# Nanobody design against a PadR family transcriptional regulator

Target, a PadR family transcriptional regulator from a Gemmatimonadota bacterium: MLRSNWFQVLLALADAPAHGSEVARRVKSQTEGSTTLWPATLYRTLDEMSDSGLIRELVGSQHPEGASEKRRYYRITPEGSKALRESADRMASWAASANQRLERRRT

Starting nanobody (VHH), numbered sequentially rather than by an antibody scheme: QVQLQESGGGLVQPGGSLRLSCAASGSISSNNIIGWYRQAPGKQREPVAISYVDGSTLYAEPVKGRFTISRDNAQNKVYLQMNSLKPEDTAVYYCWLRDERRYESSWGQGTQVTVSS

Predicted starting complex, target first:
């Protein structure tokens, strides 16, 4: 099972690559402020996820259009996409089960 | 790899002020994210203040309005001005630096801040 902050990082990178500060900004936005990945935790997390093959660092010509050459950019890998999808599917199944059980109590 | 050394810690009364300094062995530039963290006895290290490459800052809620991070790139120093100190600010304070281009982070050795009567 993905750690919560690993799930959020994969989600933040699902649509487009980003540098570390932008990943943290996306995570804060997508969690409506409940998760702030401070830099020491953020970069440790990015290093661990990269070592696990879920994300990878972009080099030279792989940078997104308009990217700053002063920053390291990351993208989700096929393995990361699979992990994200599996976790998201599990969460959706749990949400459906919870809603169904709670609705029975009302009827 | 940049080496970091903190100084300026000590014993201070509640309501008092301290200014922490962090000396870096290499050049500090706009490409570095710089920050202060702290660790109280028996607790995990937690963030205090961050200065980002774009000049923006971020402060932990318990210190907002009381602490100010700054840097002096010409002297390779980072500062944390701590005002209106409270006993719960007692901790070892660590300087932290990230070079996003070199993919490297560095920690200082820490300086003790004790806020007590």
């Amino acid at each position: 099972m993905l750690r919560s902050n690993w799930f959020q990082v994969l989600l933040a990178l699902a649509d487009a690559p980003a540098h570390g500060s932008e990943v943290a900004r996306r995570v804060k936005s997508q969690t409506e402020g409940s998760t702030t990945l401070w830099p020491a935790t953020l970069y440790r997390t990015l290093d661990e996820m990269s070592d696990s093959g879920l994300i990878r660092e972009l080099v030279g010509s792989q940078h997104p259009e308009g990217a700053s050459e002063k920053r390291r950019y990351y993208r989700i890998t096929p393995e990361g996409s699979k992990a994200l999808r599996e976790s998201a599917d599990r969460m959706a199944s749990w949400a459906a089960s919870a809603n169904q059980r709670l609705e029975r109590r009302r009827t | 790899q940049v080496q970091l050394q903190e100084s300026g810690g000590g014993l201070v009364q509640p309501g008092g002020s301290l200014r922490l300094s962090c000396a870096a062995s290499g050049s500090i530039s706009s490409n570095n994210i710089i920050g202060w963290y702290r660790q109280a006895p028996g607790k995990q290290r937690e963030p205090v203040a961050i200065s980002y490459v774009d000049g923006s800052t971020l402060y932990a809620e318990p210190v907002k309005g009381r602490f100010t991070i700054s840097r002096d790139n010409a002297q390779n120093k980072v500062y944390l001005q701590m005002n209106s100190l409270k006993p719960e600010d007692t901790a070892v304070y660590y300087c932290w630096l990230r070079d996003e281009r070199r993919y490297e982070s560095s920690w200082g050795q820490g300086t003790q801040v004790t806020v007590s009567s």

All structures and binding effects described here are computer predictions, not laboratory measurements.

## 1. R101H

Binder Arg101, in CDR3, hydrogen-bonds through its backbone to target Arg72. With histidine here, predicted affinity decreases relative to the parent (the best design so far, here the starting one), so Arg101 stays.

His101 loses that bond and only grazes target Lys70. Binder Glu100 also loses its packing on target Tyr43 and its salt bridge to target Arg71, while binder Tyr103 stops packing on target Tyr74. The spread of losses suggests that histidine shifts the loop.

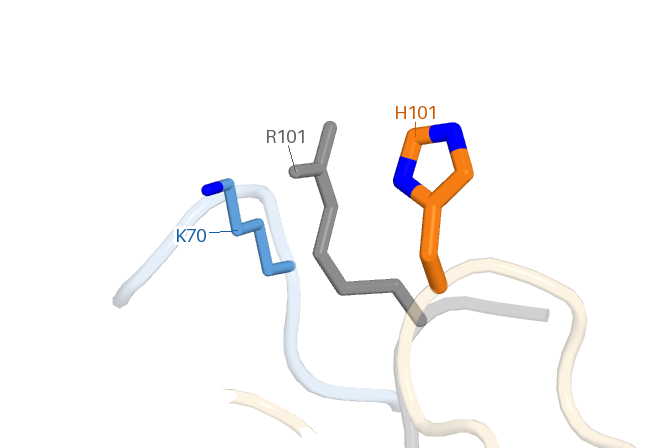
R101H near target Lys70, with the old side chain in gray, the new one in orange and target residues in blue, as in every close-up. Throughout, dashed lines are the polar contacts of just the one model drawn; the text counts only contacts that most of the models share.

## 2. L58V

Binder Leu58, in CDR2, rests against Trp38 in a target loop. Valine leaves predicted affinity about the same and is not kept.

Val58 still reaches the tryptophan, so a shorter side chain seems sufficient. Elsewhere, the salt bridge from binder Glu100 to target Arg71 disappears at no evident cost.

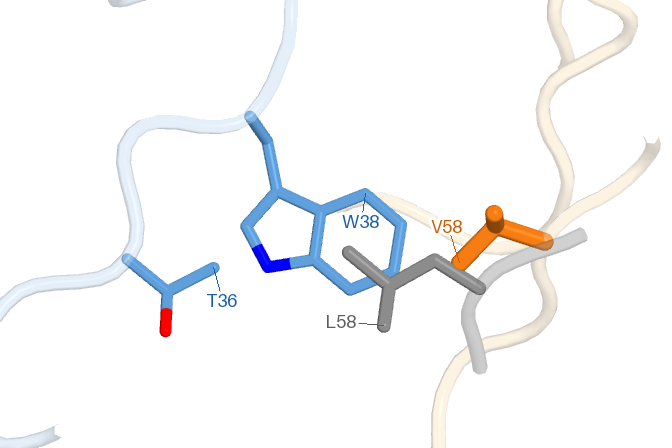
L58V beside target Thr36 and Trp38.

## 3. E100N

Binder Glu100, in CDR3, packs against and hydrogen-bonds to target Tyr43, and pairs with target Arg71. The asparagine mutant is a better predicted binder and becomes the parent.

Asn100 gives up the salt bridge and makes a backbone hydrogen bond to Arg72, on a target strand. Binder Tyr103 gains a hydrogen bond to the same arginine and loses its packing on target Tyr74. A neutral residue may let CDR3 settle better against the strand.

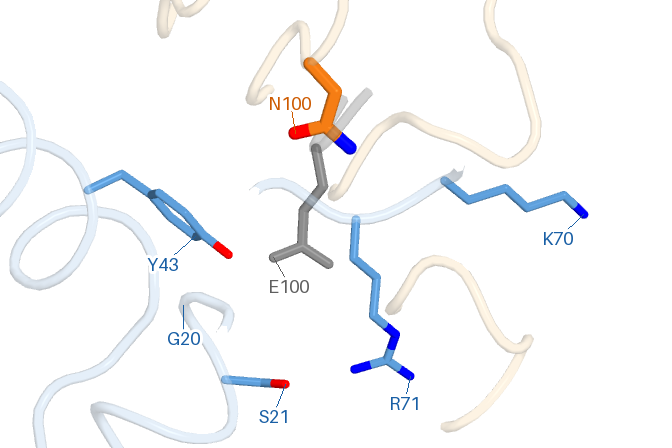
E100N among target Gly20, Ser21, Tyr43, Lys70 and Arg71.

## 4. L58R

This replacement puts arginine in place of binder Leu58, which lies on target Trp38. The result is a large predicted loss, and the parent keeps its leucine.

The mutant cannot be placed reliably on the target, leaving no contacts to explain the result. Repulsion from nearby target Lys28 is conceivable, but one mutant cannot show that the position excludes arginine in other sequences.

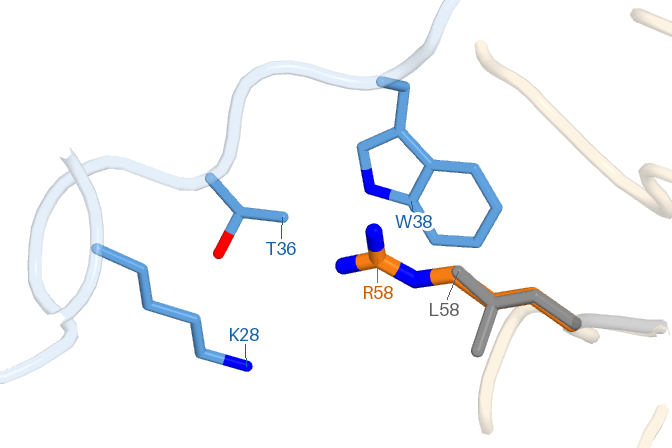
L58R overlaid on the parent's pose, with target Lys28, Thr36 and Trp38.

## 5. S105A

Binder Ser105, late in CDR3, makes only glancing contact with target Tyr43. Predicted affinity decreases sharply with alanine, so serine stays.

No dependable complex emerges, and so faint a contact does not account for the loss. The serine hydroxyl may help to hold the shape of the loop.

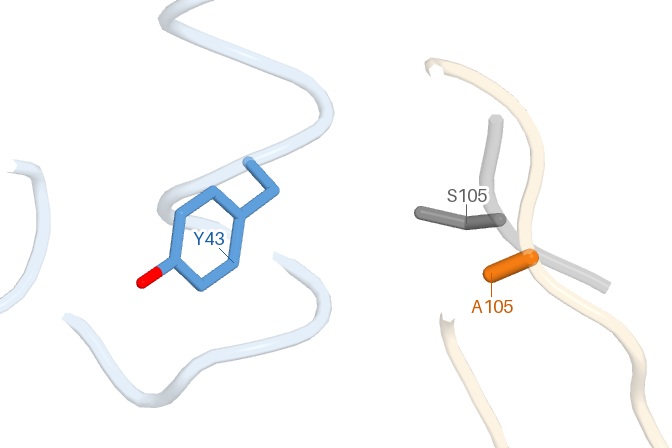
S105A near target Tyr43.

## 6. L58M

Methionine replaces binder Leu58, the CDR2 residue against target Trp38. There is no clear predicted gain or loss, and the parent is unchanged.

Met58 packs on the tryptophan as leucine and valine do. The contact appears not to demand one particular shape.

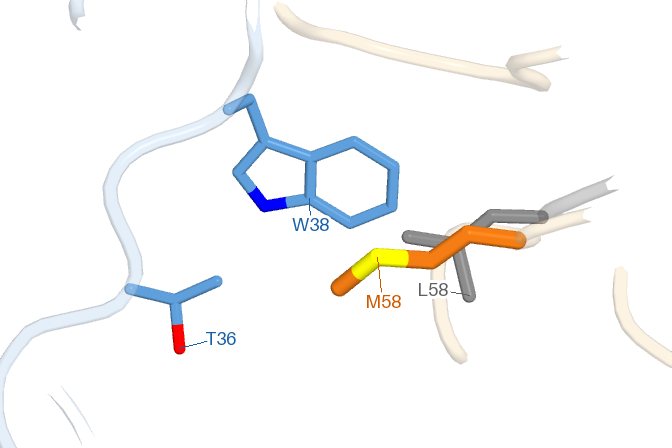
L58M beside target Thr36 and Trp38.

## 7. W96I

Binder Trp96, at the base of CDR3, covers Pro39 and Ala40 in a target helix. The isoleucine mutant is a far poorer predicted binder and is dropped.

Its position on the target is uncertain. Isoleucine is hydrophobic too, but it probably cannot replace the broad, flat ring that spans these two small target residues.

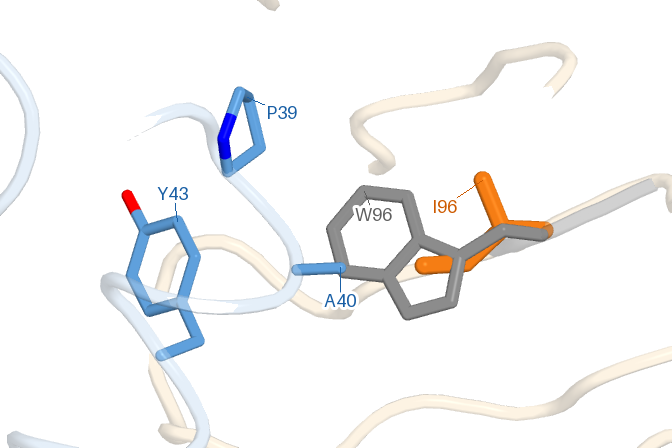
W96I overlaid on the parent's pose, with target Pro39, Ala40 and Tyr43.

## 8. Y103R

Binder Tyr103, in CDR3, packs on target Glu57 and Arg72 and hydrogen-bonds to the latter. With arginine, predicted affinity increases, and this mutant is the new parent.

Arg103 turns toward a target helix, forming salt bridges with Asp47 and Asp51. It also packs on Asp47 and hydrogen-bonds to its backbone, while binder Asn31 loses its packing on target Lys70. A positive charge suits this acidic patch, although the gain could come as much from removing the bulky tyrosine ring.

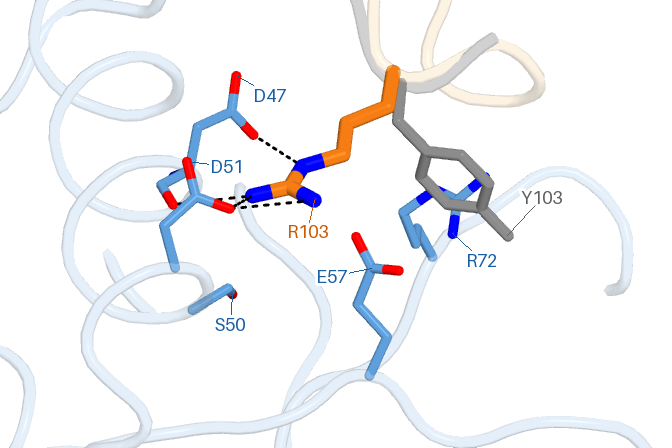
Y103R among target Asp47, Ser50, Asp51, Glu57 and Arg72.

## 9. L58E + N100G + R101E

Binder Leu58 touches target Trp38. In the current parent, binder Asn100 packs against and hydrogen-bonds to target Tyr43, and both Asn100 and binder Arg101 bond through their backbones to target Arg72. Replacing all three makes little difference to predicted affinity, and none of the replacements is carried forward.

Glu58 still packs on Trp38. Gly100 loses the Tyr43 contacts, but both backbone bonds to Arg72 survive. This suggests that the path of the main chain matters more here than the side chains, though opposing effects could be cancelling.

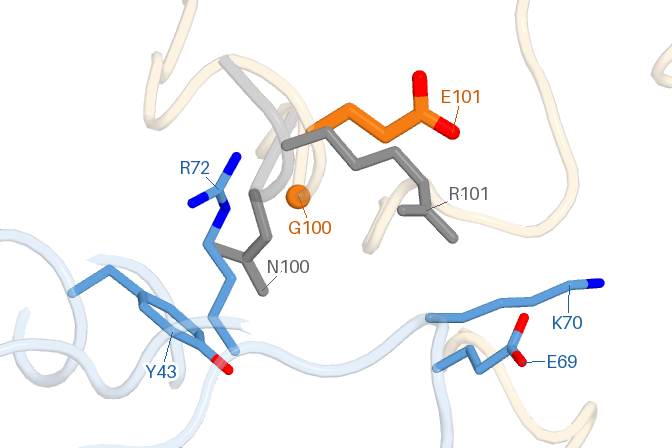
N100G + R101E with target Tyr43, Glu69, Lys70 and Arg72.

## 10. Y59V + W96G + R101M

In the binder, Tyr59 of CDR2 brushes target Trp38, Trp96 lies over target Pro39 and Ala40, and Arg101 makes its backbone bond to target Arg72. The triple replacement brings a large predicted loss and is discarded.

The prediction gives no trustworthy arrangement of the two proteins. Removing the Trp96 ring is the likeliest cause, given the result of W96I alone, but the other two replacements may contribute.

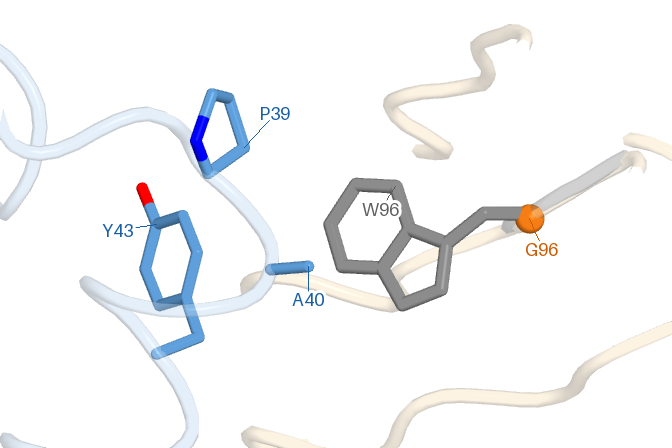
W96G overlaid on the parent's pose, with target Pro39, Ala40 and Tyr43.

## 11. R98D

Binder Arg98, in CDR3, lies against target Tyr43 and forms a salt bridge with target Asp47. Aspartate makes a much poorer predicted binder, so arginine is retained.

No well-defined complex remains. Aspartate is probably too short to cover the tyrosine, and it would bring negative charge toward Asp47, replacing attraction with repulsion.

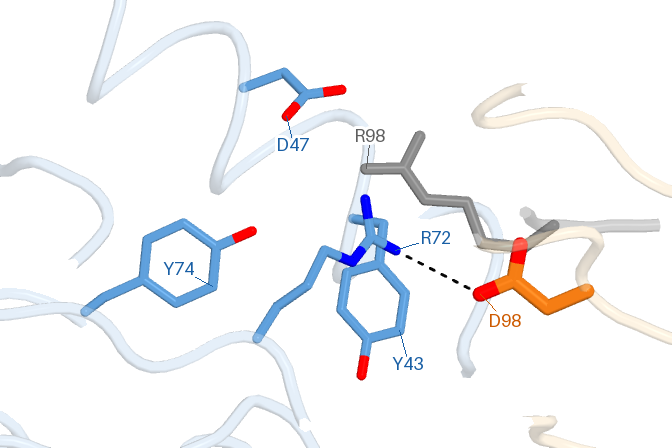
R98D with target Tyr43, Asp47, Arg72 and Tyr74.

## 12. R102D

Binder Arg102, in CDR3, has only a marginal contact with target Arg72. Predicted affinity decreases with aspartate, and the replacement is not kept.

Asp102 is just as peripheral, and binder Ser30 gains a hydrogen bond to target Lys70. These contacts do not explain the loss, since an acid beside Arg72 might be expected to help. An effect on the loop's shape or overall charge is possible.

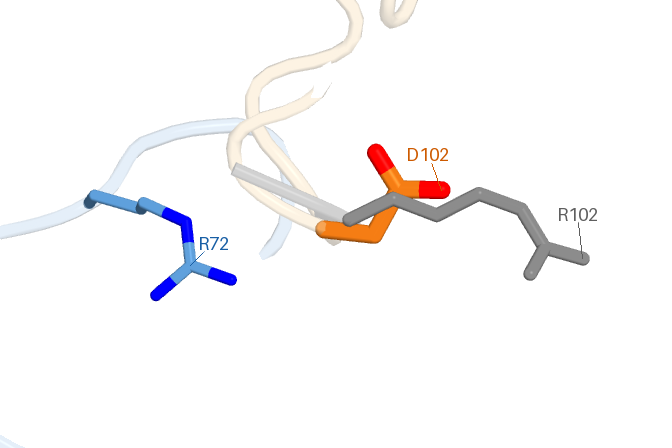
R102D near target Arg72.

## 13. N31S

Binder Asn31, in CDR1, sits just within reach of target Lys70. The serine mutant is neither a better nor a poorer predicted binder, and the parent stands.

Ser31 touches the lysine equally lightly. Exchanging small polar residues at the rim of the interface seems to matter little.

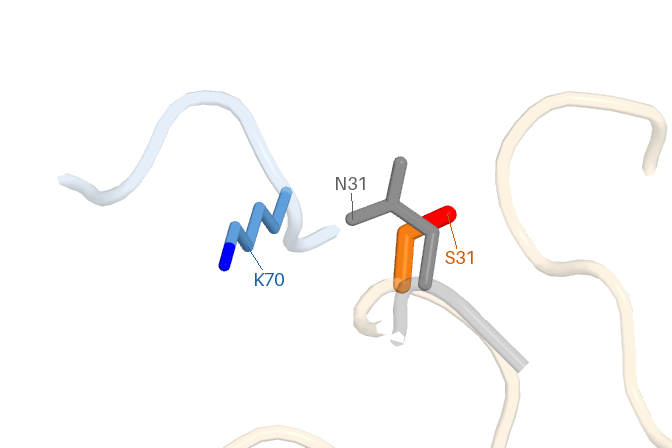
N31S near target Lys70.

## 14. D54E

Binder Asp54, in CDR2, forms a salt bridge with target Arg71. Predicted affinity holds steady with glutamate, which is not adopted.

Glu54 makes the same salt bridge. The flexible arginine can presumably accommodate an acid of either length.

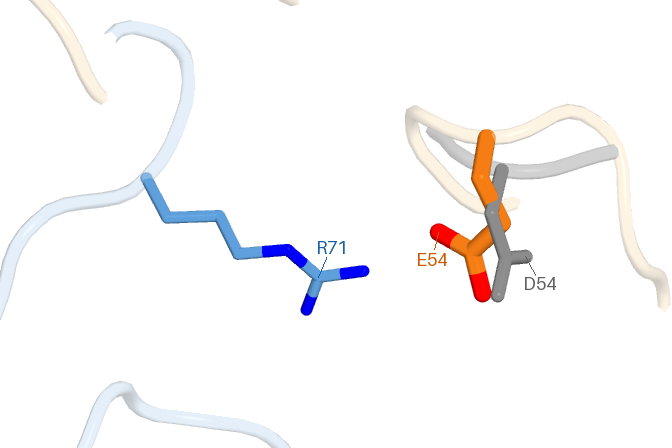
D54E with target Arg71.

## 15. R103S

Binder Arg103 pairs with target Asp47 and Asp51, and also packs on Asp47 and bonds to its backbone. Serine leaves predicted affinity essentially unchanged, so the parent keeps arginine.

Ser103 gives up those contacts and hydrogen-bonds to target Glu57 instead. The salt bridges therefore look dispensable. The earlier predicted gain from Y103R may reflect losing the tyrosine, or having a polar group that can find any of several target acids.

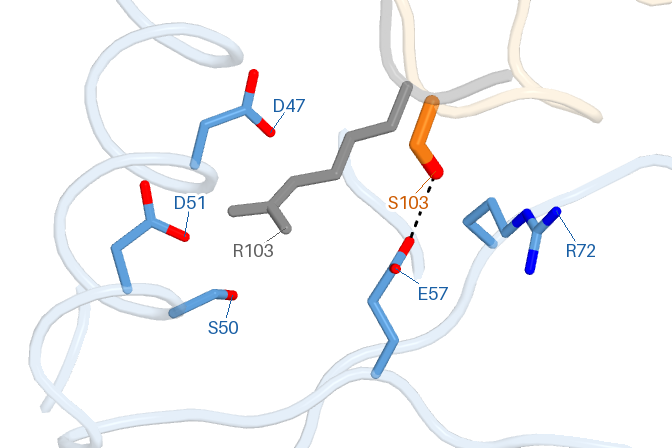
R103S among target Asp47, Ser50, Asp51, Glu57 and Arg72.

## 16. N31D

Aspartate replaces binder Asn31, which skims target Lys70. The mutant is about as good a predicted binder as the parent and is not taken forward.

Asp31 packs more fully against the lysine, but no salt bridge appears. Water may screen the opposite charges at this edge of the interface.

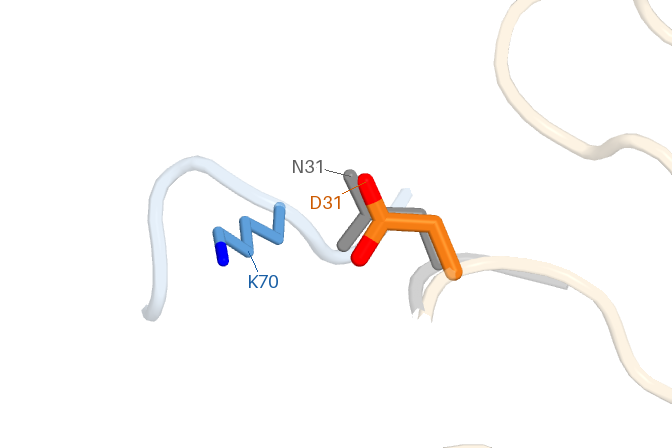
N31D near target Lys70.

## 17. N32V + L58R + N100L

Binder Asn32, in CDR1, has no consistent target contact, and binder Leu58 rests on target Trp38. Binder Asn100 packs against and hydrogen-bonds to target Tyr43, with a backbone bond to target Arg72. Together the replacements give a predicted gain, and all three are kept.

Val32 likewise makes no lasting contact. Arg58 packs on Trp38 despite lying close to the like charge of target Lys28. Leu100 keeps the backbone bond, loses the hydrogen bond to Tyr43, and packs on both Tyr43 and target Glu69.

The leucine's packing is a plausible source of the gain, but no mutant isolates it. L58R alone caused a large predicted loss in an earlier parent, so its effect seems to depend on the surrounding sequence, in a way the contacts do not explain.

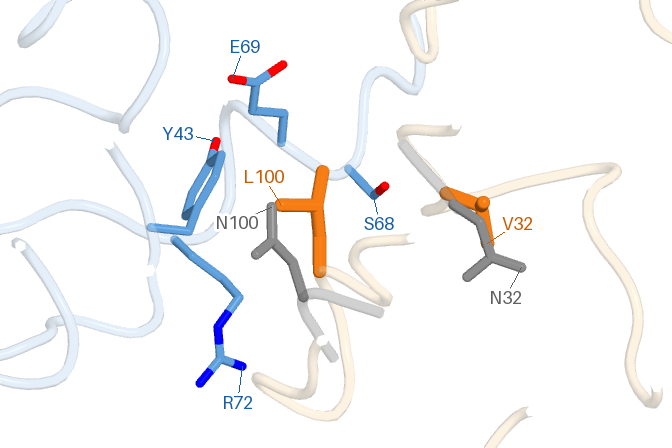
N100L + N32V with target Tyr43, Ser68, Glu69 and Arg72.

## The final design and what the target favors

Mutant 17 is the best design overall: QVQLQESGGGLVQPGGSLRLSCAASGSISSNVIIGWYRQAPGKQREPVAISYVDGSTRYAEPVKGRFTISRDNAQNKVYLQMNSLKPEDTAVYYCWLRDLRRRESSWGQGTQVTVSS

It differs from the start by N32V + L58R + E100L + Y103R and is a far better predicted binder, with a confidently modelled interface. In this complex, binder Arg103 pairs with target Glu57, and binder Asn31 hydrogen-bonds to target Ser68.

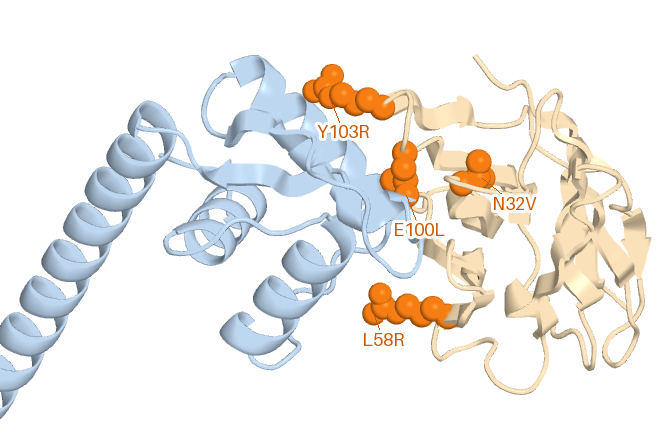
The final complex, with the target in pale blue, the binder in pale orange and the side chains that differ from the start as orange spheres.

The predictions favor a hydrophobic and aromatic surface over target Trp38, Pro39, Ala40 and Tyr43. Binder Trp96 appears central, as both mutants lacking its ring lose heavily. Binder Ile33, Tyr37, Pro47, Ile50, Tyr52, Ala60 and Trp107 complete this surface, though none was varied. Binder position 58 reaches target Trp38 with many side chains, but arginine there is a risk that depends on context.

In CDR3, the predictions favor arginine at binder position 98, long enough to lie on target Tyr43 and charged to pair with target Asp47. Position 100 does well with a neutral residue whose backbone bonds to target Arg72, with leucine adding nonpolar packing in the best design. Position 103 suits a polar residue facing the target's acids, either arginine or serine. The conservative replacements tried at binder positions 31 and 54 make little predicted difference.

The binder changes to avoid, according to the predictions, are shrinking Trp96, putting aspartate at 98 or 102, histidine at 101, and alanine in place of Ser105. The losses at 102 and 105 warn that CDR3 residues can matter even when they hardly meet the target.